Target, a YlxR domain-containing protein from [Eubacterium] infirmum: MSKEKPMRRCIACMESKAQDELFRLVDEGETISFDFTRRKAGRGAYVCKCKDCFDRACNKRAFERVFKRKISQANIEMLRGEFDAKIQV

Starting antibody Fv, numbered sequentially along each chain: VH: EVQLVESGGGLVQPGRSLRLSCTTSGFTFSDYNMSWFRQAPGKGLEWVGFIIIKFYGGTAEYAAFVKGRFTISRDDSRSIAYLQMTSLKPEDTAVYYCSRLDRPRWIPDYWGQGTLVTVSS VL: DILMTQTPLSLSVTPGQPASISCKSSQSLVRSGSITWLYWYLQKPGQSPQLLIYEASNRASGVPERFSGSGSGTDFTLKIRRVEAEDVGVYYCMQSLEDSATFGQGTKVEIK

Modelled complex:
């Protein structure tokens, strides 16, 4: 079998991409957080490294649907801040 | 090549039940959320509800007027969406459309031709 | 629910002349982010609806350049630069900001 990078689906656009084209998020129990180093344990969700996909995921509550729980507004704001910093305009 | 075909419409008496089917082809059905809309004769379009894919939880959501009477389901193995209608009323008379919701916008991008449901004594 | 109001409800146009349809929403169709959740559909006589414009101003694939959308916030406009016979039908604006999509009442466009 090939040694190519694993493919994952973006929770917003549903396109399959190599993991390095996506940011990973993990449910840590109290909060949902980004896993930029890929070291956090648990089930991951993935989103494209683009603002359009992140904004759509927030609006359609894709994170809540995939993780099967509500996510506080404070948590969403934290994720947005981290996302914006990583993409840097 | 994307095709959606509604079936199961007809004349039914008030209080009865009817199941509509939306048979699809030309796309990977299990990757798309699906929606039902209706249009009463001579009137505008009205959203009935949608069903999301298993990836997002596989649940359905409905317009307020429908709550409790209609059920949307899907059979991914057969590429069919269903609208089960119960306790039908004369005001449910309409052409019913199924539609595929695009990725990533969740808006109707392809529609079937519609099937007429007439609820009358 | 977000109320969508279209004007006019009916429009009779001489072929080759422009047409303009207004859609107003009861609240902004932009949440946090830059996406405007406003869409335009055309239902030709005897047909199912077809998407014309997505996210206020983007033409859907295969839609002629004579169609254009504009607006922001709560006020939106669909324009047809030169109306052709094939453009007759009912035009709907639709919002998708909420899970419960809402259509305007429709604008019937006829050739006079």
């Amino acid at each position: 079998m090939s040694k190519e990078k694993p493919m994952r689906r973006c929770i917003a656009c549903m396109e399959s991409k190599a993991q390095d084209e996506l940011f990973r998020l993990v449910d840590e129990g109290e909060t949902i957080s980004f896993d930029f180093t890929r070291r956090k344990a648990g089930r991951g969700a993935y989103v494209c490294k683009c603002k359009d996909c992140f904004d759509r995921a927030c609006n359609k509550r894709a994170f809540e649907r995939v993780f099967k729980r509500k996510i506080s507004q404070a948590n969403i704001e934290m994720l947005r801040g981290e996302f914006d910093a990583k993409i840097q305009v | 090549e994307v095709q959606l075909v509604e079936s199961g419409g007809g004349l039914v008496q008030p209080g009865r039940s009817l199941r509509l089917s939306c048979t699809t082809s030309g796309f990977t059905f299990s990757d798309y959320n699906m929606s039902w809309f209706r249009q009463a004769p001579g009137k505008g379009l009205e959203w009935v509800g949608f069903i999301i894919i298993k990836f997002y939880g596989g649940t359905a959501e409905y317009a307020a007027f429908v709550k409790g009477r209609f059920t949307i389901s899907r059979d991914d193995s057969r590429s069919i969406a269903y609208l089960q209608m119960t306790s039908l009323k004369p005001e449910d008379t309409a052409v019913y459309y199924c539609s595929r919701l695009d990725r990533p916008r969740w808006i109707p991008d392809y529609w079937g031709q519609g099937t007429l449901v007439t609820v009358s004594s | 629910d977000i109320l969508m109001t279209q004007t006019p409800l009916s429009l009779s146009v001489t072929p080759g002349q422009p047409a303009s349809i207004s859609c107003k929403s009861s609240q902004s169709l932009v949440r946090s982010g830059s996406i405007t959740w406003l869409y335009w559909y055309l239902q030709k006589p005897g047909q199912s609806p077809q998407l014309l414009i997505y996210e206020a101003s983007n033409r859907a694939s295969g839609v002629p350049e004579r169609f254009s959308g504009s607006g922001s916030g709560t006020d939106f406009t669909l324009k047809i630069r030169r109306v052709e016979a094939e453009d007759v039908g009912v035009y709907y604006c639709m919002q998708s900001l909420e899970d419960s999509a809402t259509f305007g009442q429709g604008t019937k466009v006829e050739i006079k």

All structures and binding effects described here, however plausible, were computed rather than measured.

Round 1 tried VH R105Q + VL G33N, and predicted affinity fell sharply. VH R105 in CDR-H3 had sat near the like-charged target R56, while VL G33 in CDR-L1 had grazed target D55. Removing a repulsion might seem helpful, but the variant could not be placed reliably on the target, leaving the loss unexplained.

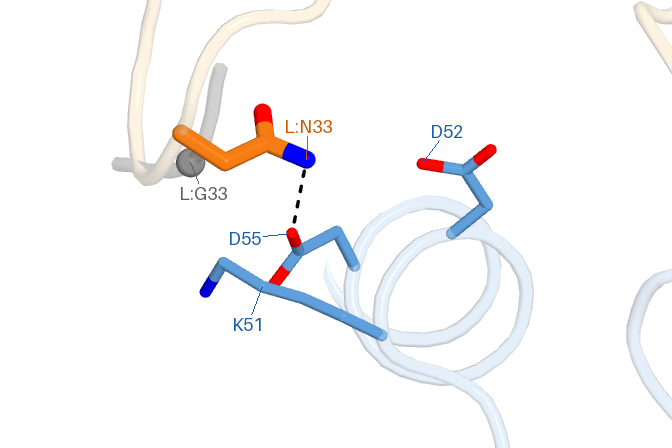
VL G33N near target K51, D52 and D55, with the old side chain in gray, the new in orange and target residues in blue. Dashes in these pictures mark polar contacts in a single prediction; only those that persist from model to model count as bonds in the text.

In round 2, VH F55H + VL S32N was computed to be highly unfavorable. VH F55 in CDR-H2 had rested on target I11, M14 and V66, whereas histidine lay against target R9. VL N32 still touched target R80 but lacked serine's hydrogen bond. The more polar ring probably suited the hydrophobic patch poorly, though either change could have contributed.

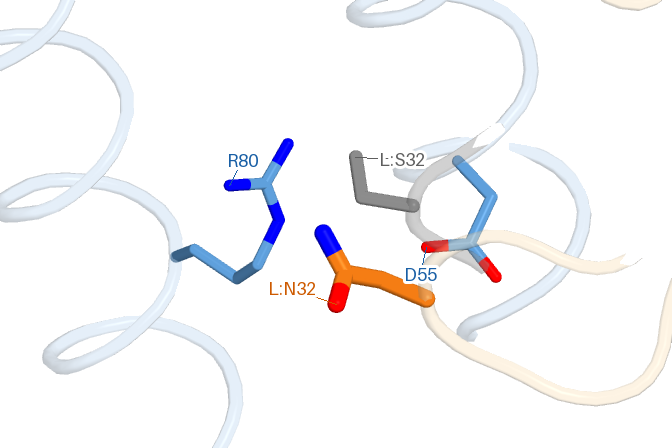
VL S32N with target D55 and R80.

VH F55G + VL D99Y, in round 3, was far less likely to bind, by the model. Glycine removed the phenyl ring, and tyrosine removed the CDR-L3 charge that had paired with target R61 and R65. No dependable pose emerged, plausibly because a hydrophobic anchor and two salt bridges were given up together.

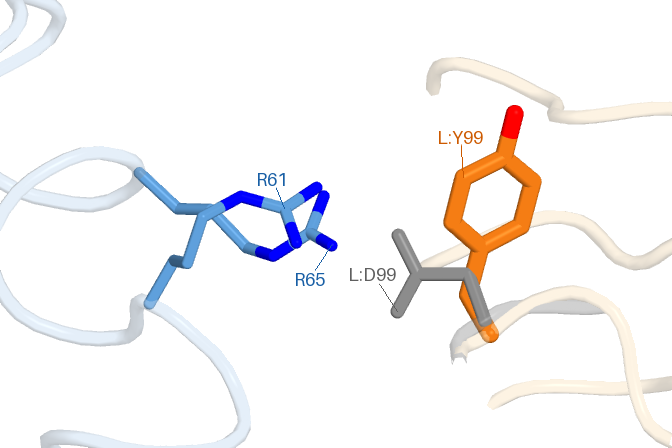
VL D99Y with target R61 and R65, the variant overlaid on the earlier design's pose.

Round 4 introduced VH I52T + Y56L in CDR-H2, and predicted affinity rose. VH Y56 had hydrogen-bonded to the backbone of target I11 and touched target I11, M14, R65 and V66. Leucine kept the I11 and M14 contacts, while position 52 only brushed target R65 with either side chain. Nearby, VH F50 settled against target R65, and VH F55 traded target M14 for C10. Smaller side chains may have let the loop seat better. This variant became the parent.

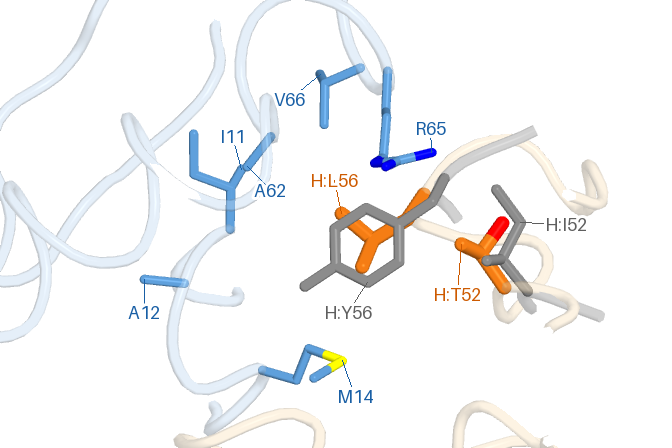
VH Y56L and I52T with target I11, A12, M14, A62, R65 and V66.

With VL R31S + S96N in round 5, binding was more likely, by the model. VL R31 had hardly reached target N59. Serine instead hydrogen-bonded to target D55, as did the backbone of VL G33. In CDR-L3, VL N96 kept a backbone hydrogen bond to target K60 but lost serine's additional one. VH T59 also gained a hydrogen bond to target R65. A short polar residue may have brought CDR-L1 closer to the helix carrying D55, although neither change was tested alone. Both were carried into the new parent.

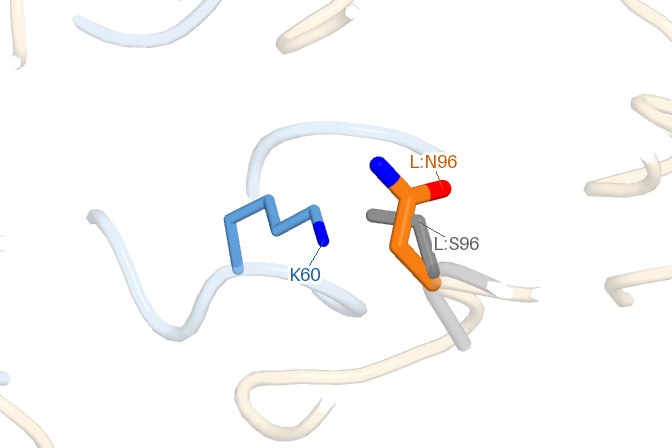
VL S96N with target K60.

Round 6 paired VH N33R + F50L, which was computed to be strongly unfavorable. In CDR-H1, VH N33 had only skimmed target M14, and arginine put a positive charge near target R65. Leucine lost the contact VH F50 had made with that same arginine. Repulsion and lost packing probably added up, and the parent stood.

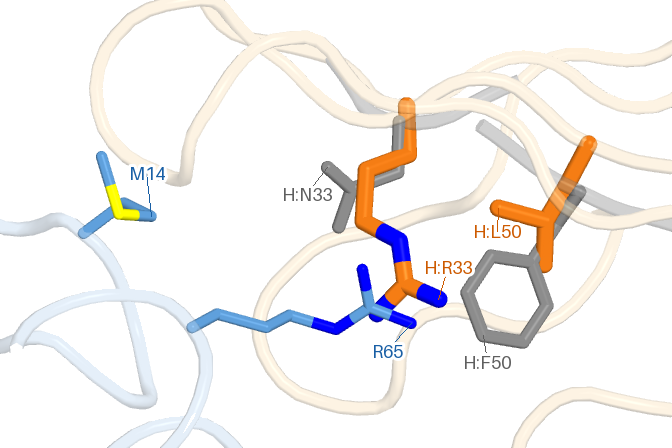
VH N33R and F50L with target M14 and R65.

VL S32P + W37F left predicted affinity essentially unchanged in round 7. Proline replaced the hydrogen bond to target R80 with packing. VL W37 had spanned target R56, N59 and K60, whereas phenylalanine reached only N59. New contacts from VH P104 to target R56 and VH W106 to target R65 may have compensated. The parent was retained.

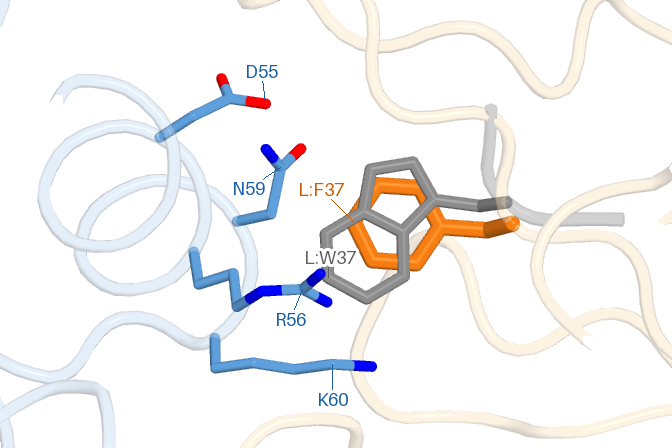
VL W37F with target D55, R56, N59 and K60.

For round 8, the changes were VH F55E + VL G33N, and predicted affinity dropped steeply. Glutamate formed a salt bridge with target R9 but gave up phenylalanine's packing on target R9, C10 and I11, and VH L56 lost target I11 too. VL N33 lacked glycine's backbone hydrogen bond to target D55. One exposed ion pair apparently could not repay those losses.

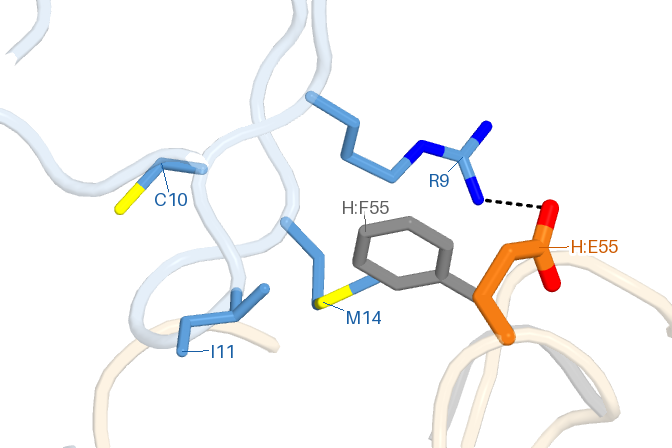
VH F55E with target R9, C10, I11 and M14.

Round 9 tested VH R103K + VL S31V, a pair computed to be unfavorable. In CDR-H3, lysine preserved arginine's packing on target M14 and salt bridge with target E15, without crowding the like-charged target R9. Valine has no hydroxyl, and the hydrogen bonds from both VL S31 and G33 to target D55 vanished. That made the VL change the likelier cause.

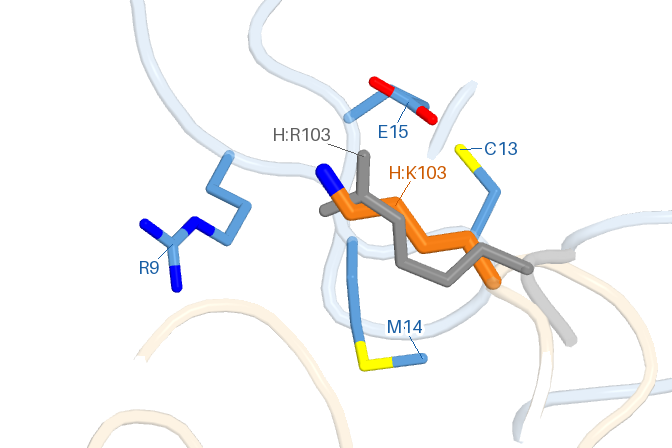
VH R103K with target R9, C13, M14 and E15.

In round 10, VH D31S + R103K was about as likely to bind as the parent, by the model, and was not adopted. Serine surrendered the CDR-H1 salt bridge with target R9, while lysine again held target M14 and E15. Either that bridge mattered little or relief of the repulsion with R9 offset its loss. The result also supported suspicion of VL S31V in round 9.

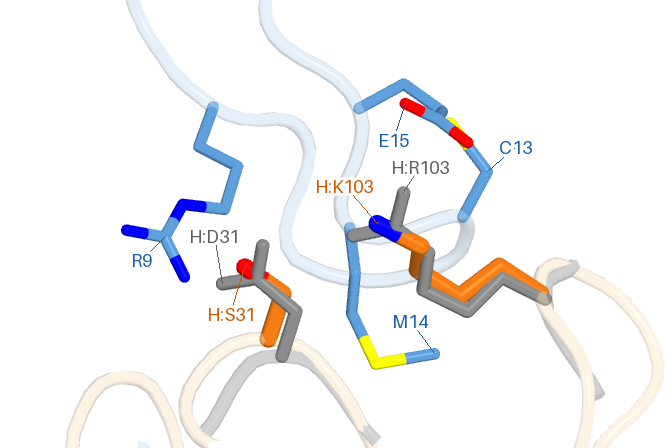
VH R103K and D31S with target R9, C13, M14 and E15.

Predicted affinity under VH T52R + VL W37M, in round 11, fell a long way. VH T52 had come to lie against target R65. Arginine kept that contact but added a like charge, and VH F50 lost its hold there. Methionine scarcely touched target N59 and K60, where tryptophan had packed broadly. Repulsion at R65 and the missing aromatic face were both plausible causes.

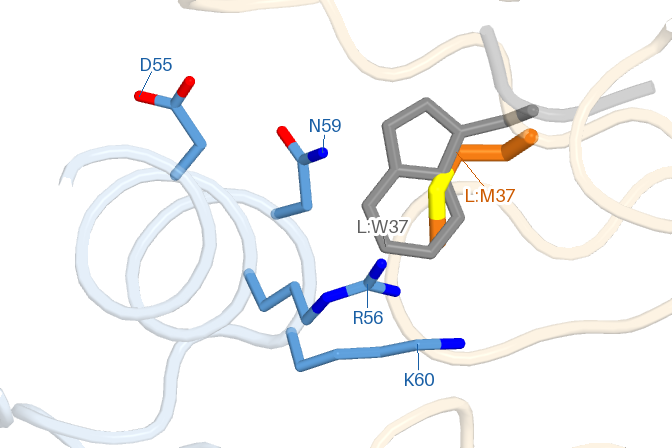
VL W37M with target D55, R56, N59 and K60.

Round 12 brought VH R103E + VL S34K, computed to be very unfavorable. Glutamate lost arginine's contacts with target M14 and E15, and the pose shifted. VL S34 in CDR-L1 had lightly touched target D55, but lysine found no stable partner. Reversing the charge opposite E15 may have dislodged the antibody.

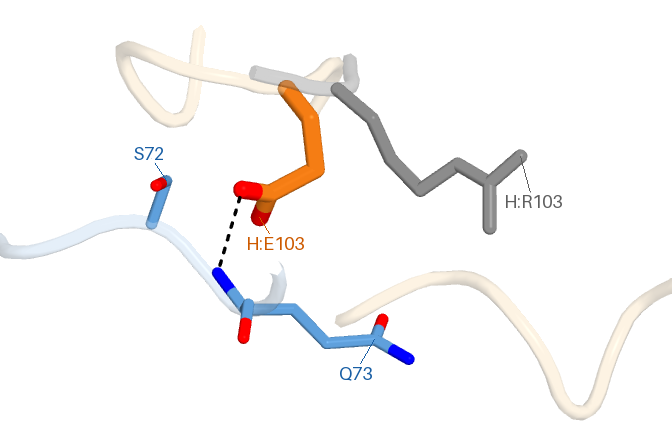
VH R103E with target S72 and Q73, the old binder overlaid on the new pose.

VH D31G + R103T made binding less likely, by the model, in round 13. Threonine packed against target C13 and M14 but could not form a salt bridge with target E15, and glycine lost the bridge to target R9. Since round 10 had tolerated losing the latter, the missing positive charge was the stronger suspect.

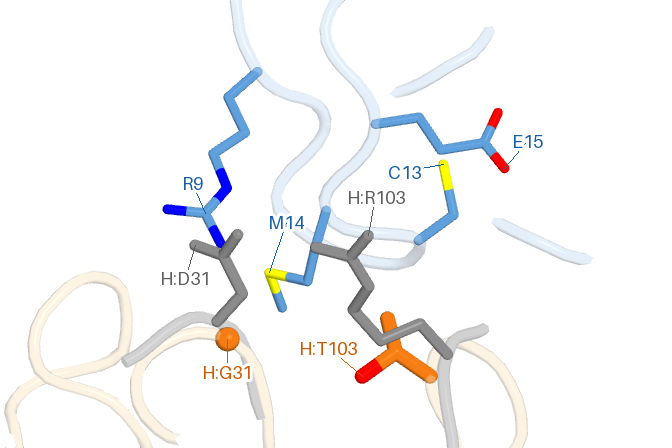
VH R103T and D31G with target R9, C13, M14 and E15.

Round 14 combined VH P104Y + VL G33R, and predicted affinity fell. Tyrosine kept proline's contact with target C13 and added hydrogen bonds to target D52 and R56. Arginine replaced glycine's backbone bond to target D55 with salt bridges to target D55 and D84, but also approached the positive target K51 and R80. VL S32 lost its bond to R80. Repulsion, or the loss of proline's and glycine's distinctive backbone shapes, may have outweighed the new contacts.

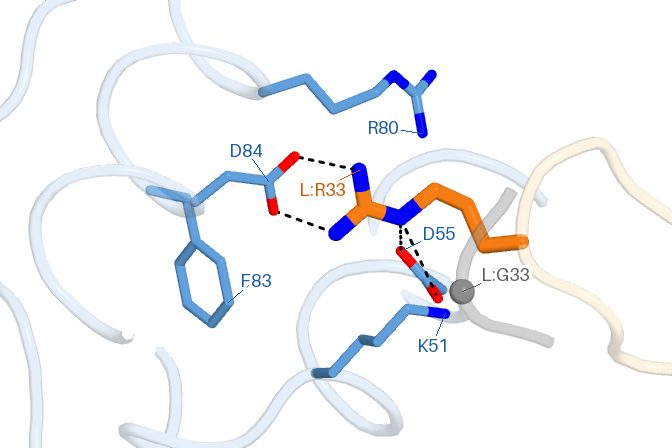
VL G33R with target K51, D55, R80, F83 and D84.

In round 15, VH N33E + R103Y was computed to be heavily unfavorable. Glutamate lost even asparagine's faint touch on target M14. Tyrosine packed on M14 but forfeited the salt bridge with target E15. An unpaired acid and a lost ion pair could together explain the decline.

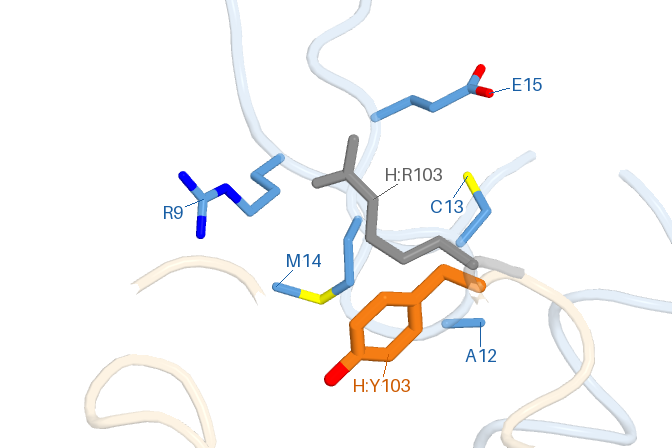
VH R103Y with target R9, A12, C13, M14 and E15.

The best design remained the round 5 parent, carrying VH I52T + Y56L and VL R31S + S96N, with predicted affinity far above the start.

Final Fv: VH: EVQLVESGGGLVQPGRSLRLSCTTSGFTFSDYNMSWFRQAPGKGLEWVGFITIKFLGGTAEYAAFVKGRFTISRDDSRSIAYLQMTSLKPEDTAVYYCSRLDRPRWIPDYWGQGTLVTVSS VL: DILMTQTPLSLSVTPGQPASISCKSSQSLVSSGSITWLYWYLQKPGQSPQLLIYEASNRASGVPERFSGSGSGTDFTLKIRRVEAEDVGVYYCMQNLEDSATFGQGTKVEIK

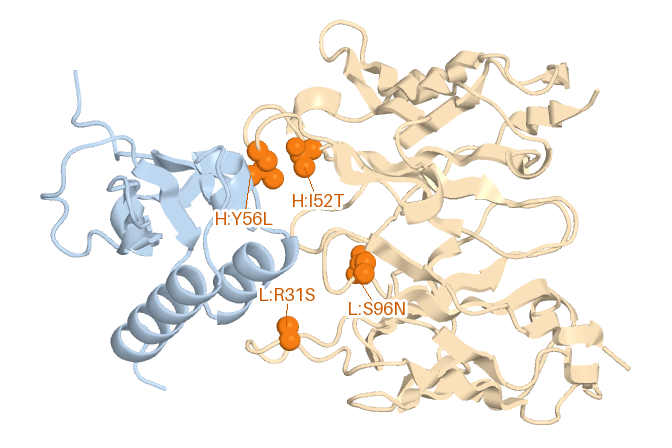
The final complex, with the target in pale blue, the binder in pale orange and side chains that differ from the start as orange spheres.

Although changes always came in pairs, the predictions favored a consistent pattern. The target's patch around I11 and M14 suited hydrophobic side chains, with phenylalanine at VH 55 and leucine at VH 56. Target E15 called for arginine or lysine at VH 103. Target R61 and R65 were met by the acids VH E61 and VL D99, with VH F50 and T52 packed against R65. Target D55 suited small residues able to donate hydrogen bonds, VL S31 and G33, while the surface around target N59 and K60 preferred an aromatic at VL 37. The predictions argued against positive charge near target R65, polar residues or glycine at VH 55, neutral or acidic residues at VH 103, and larger side chains at VL 33.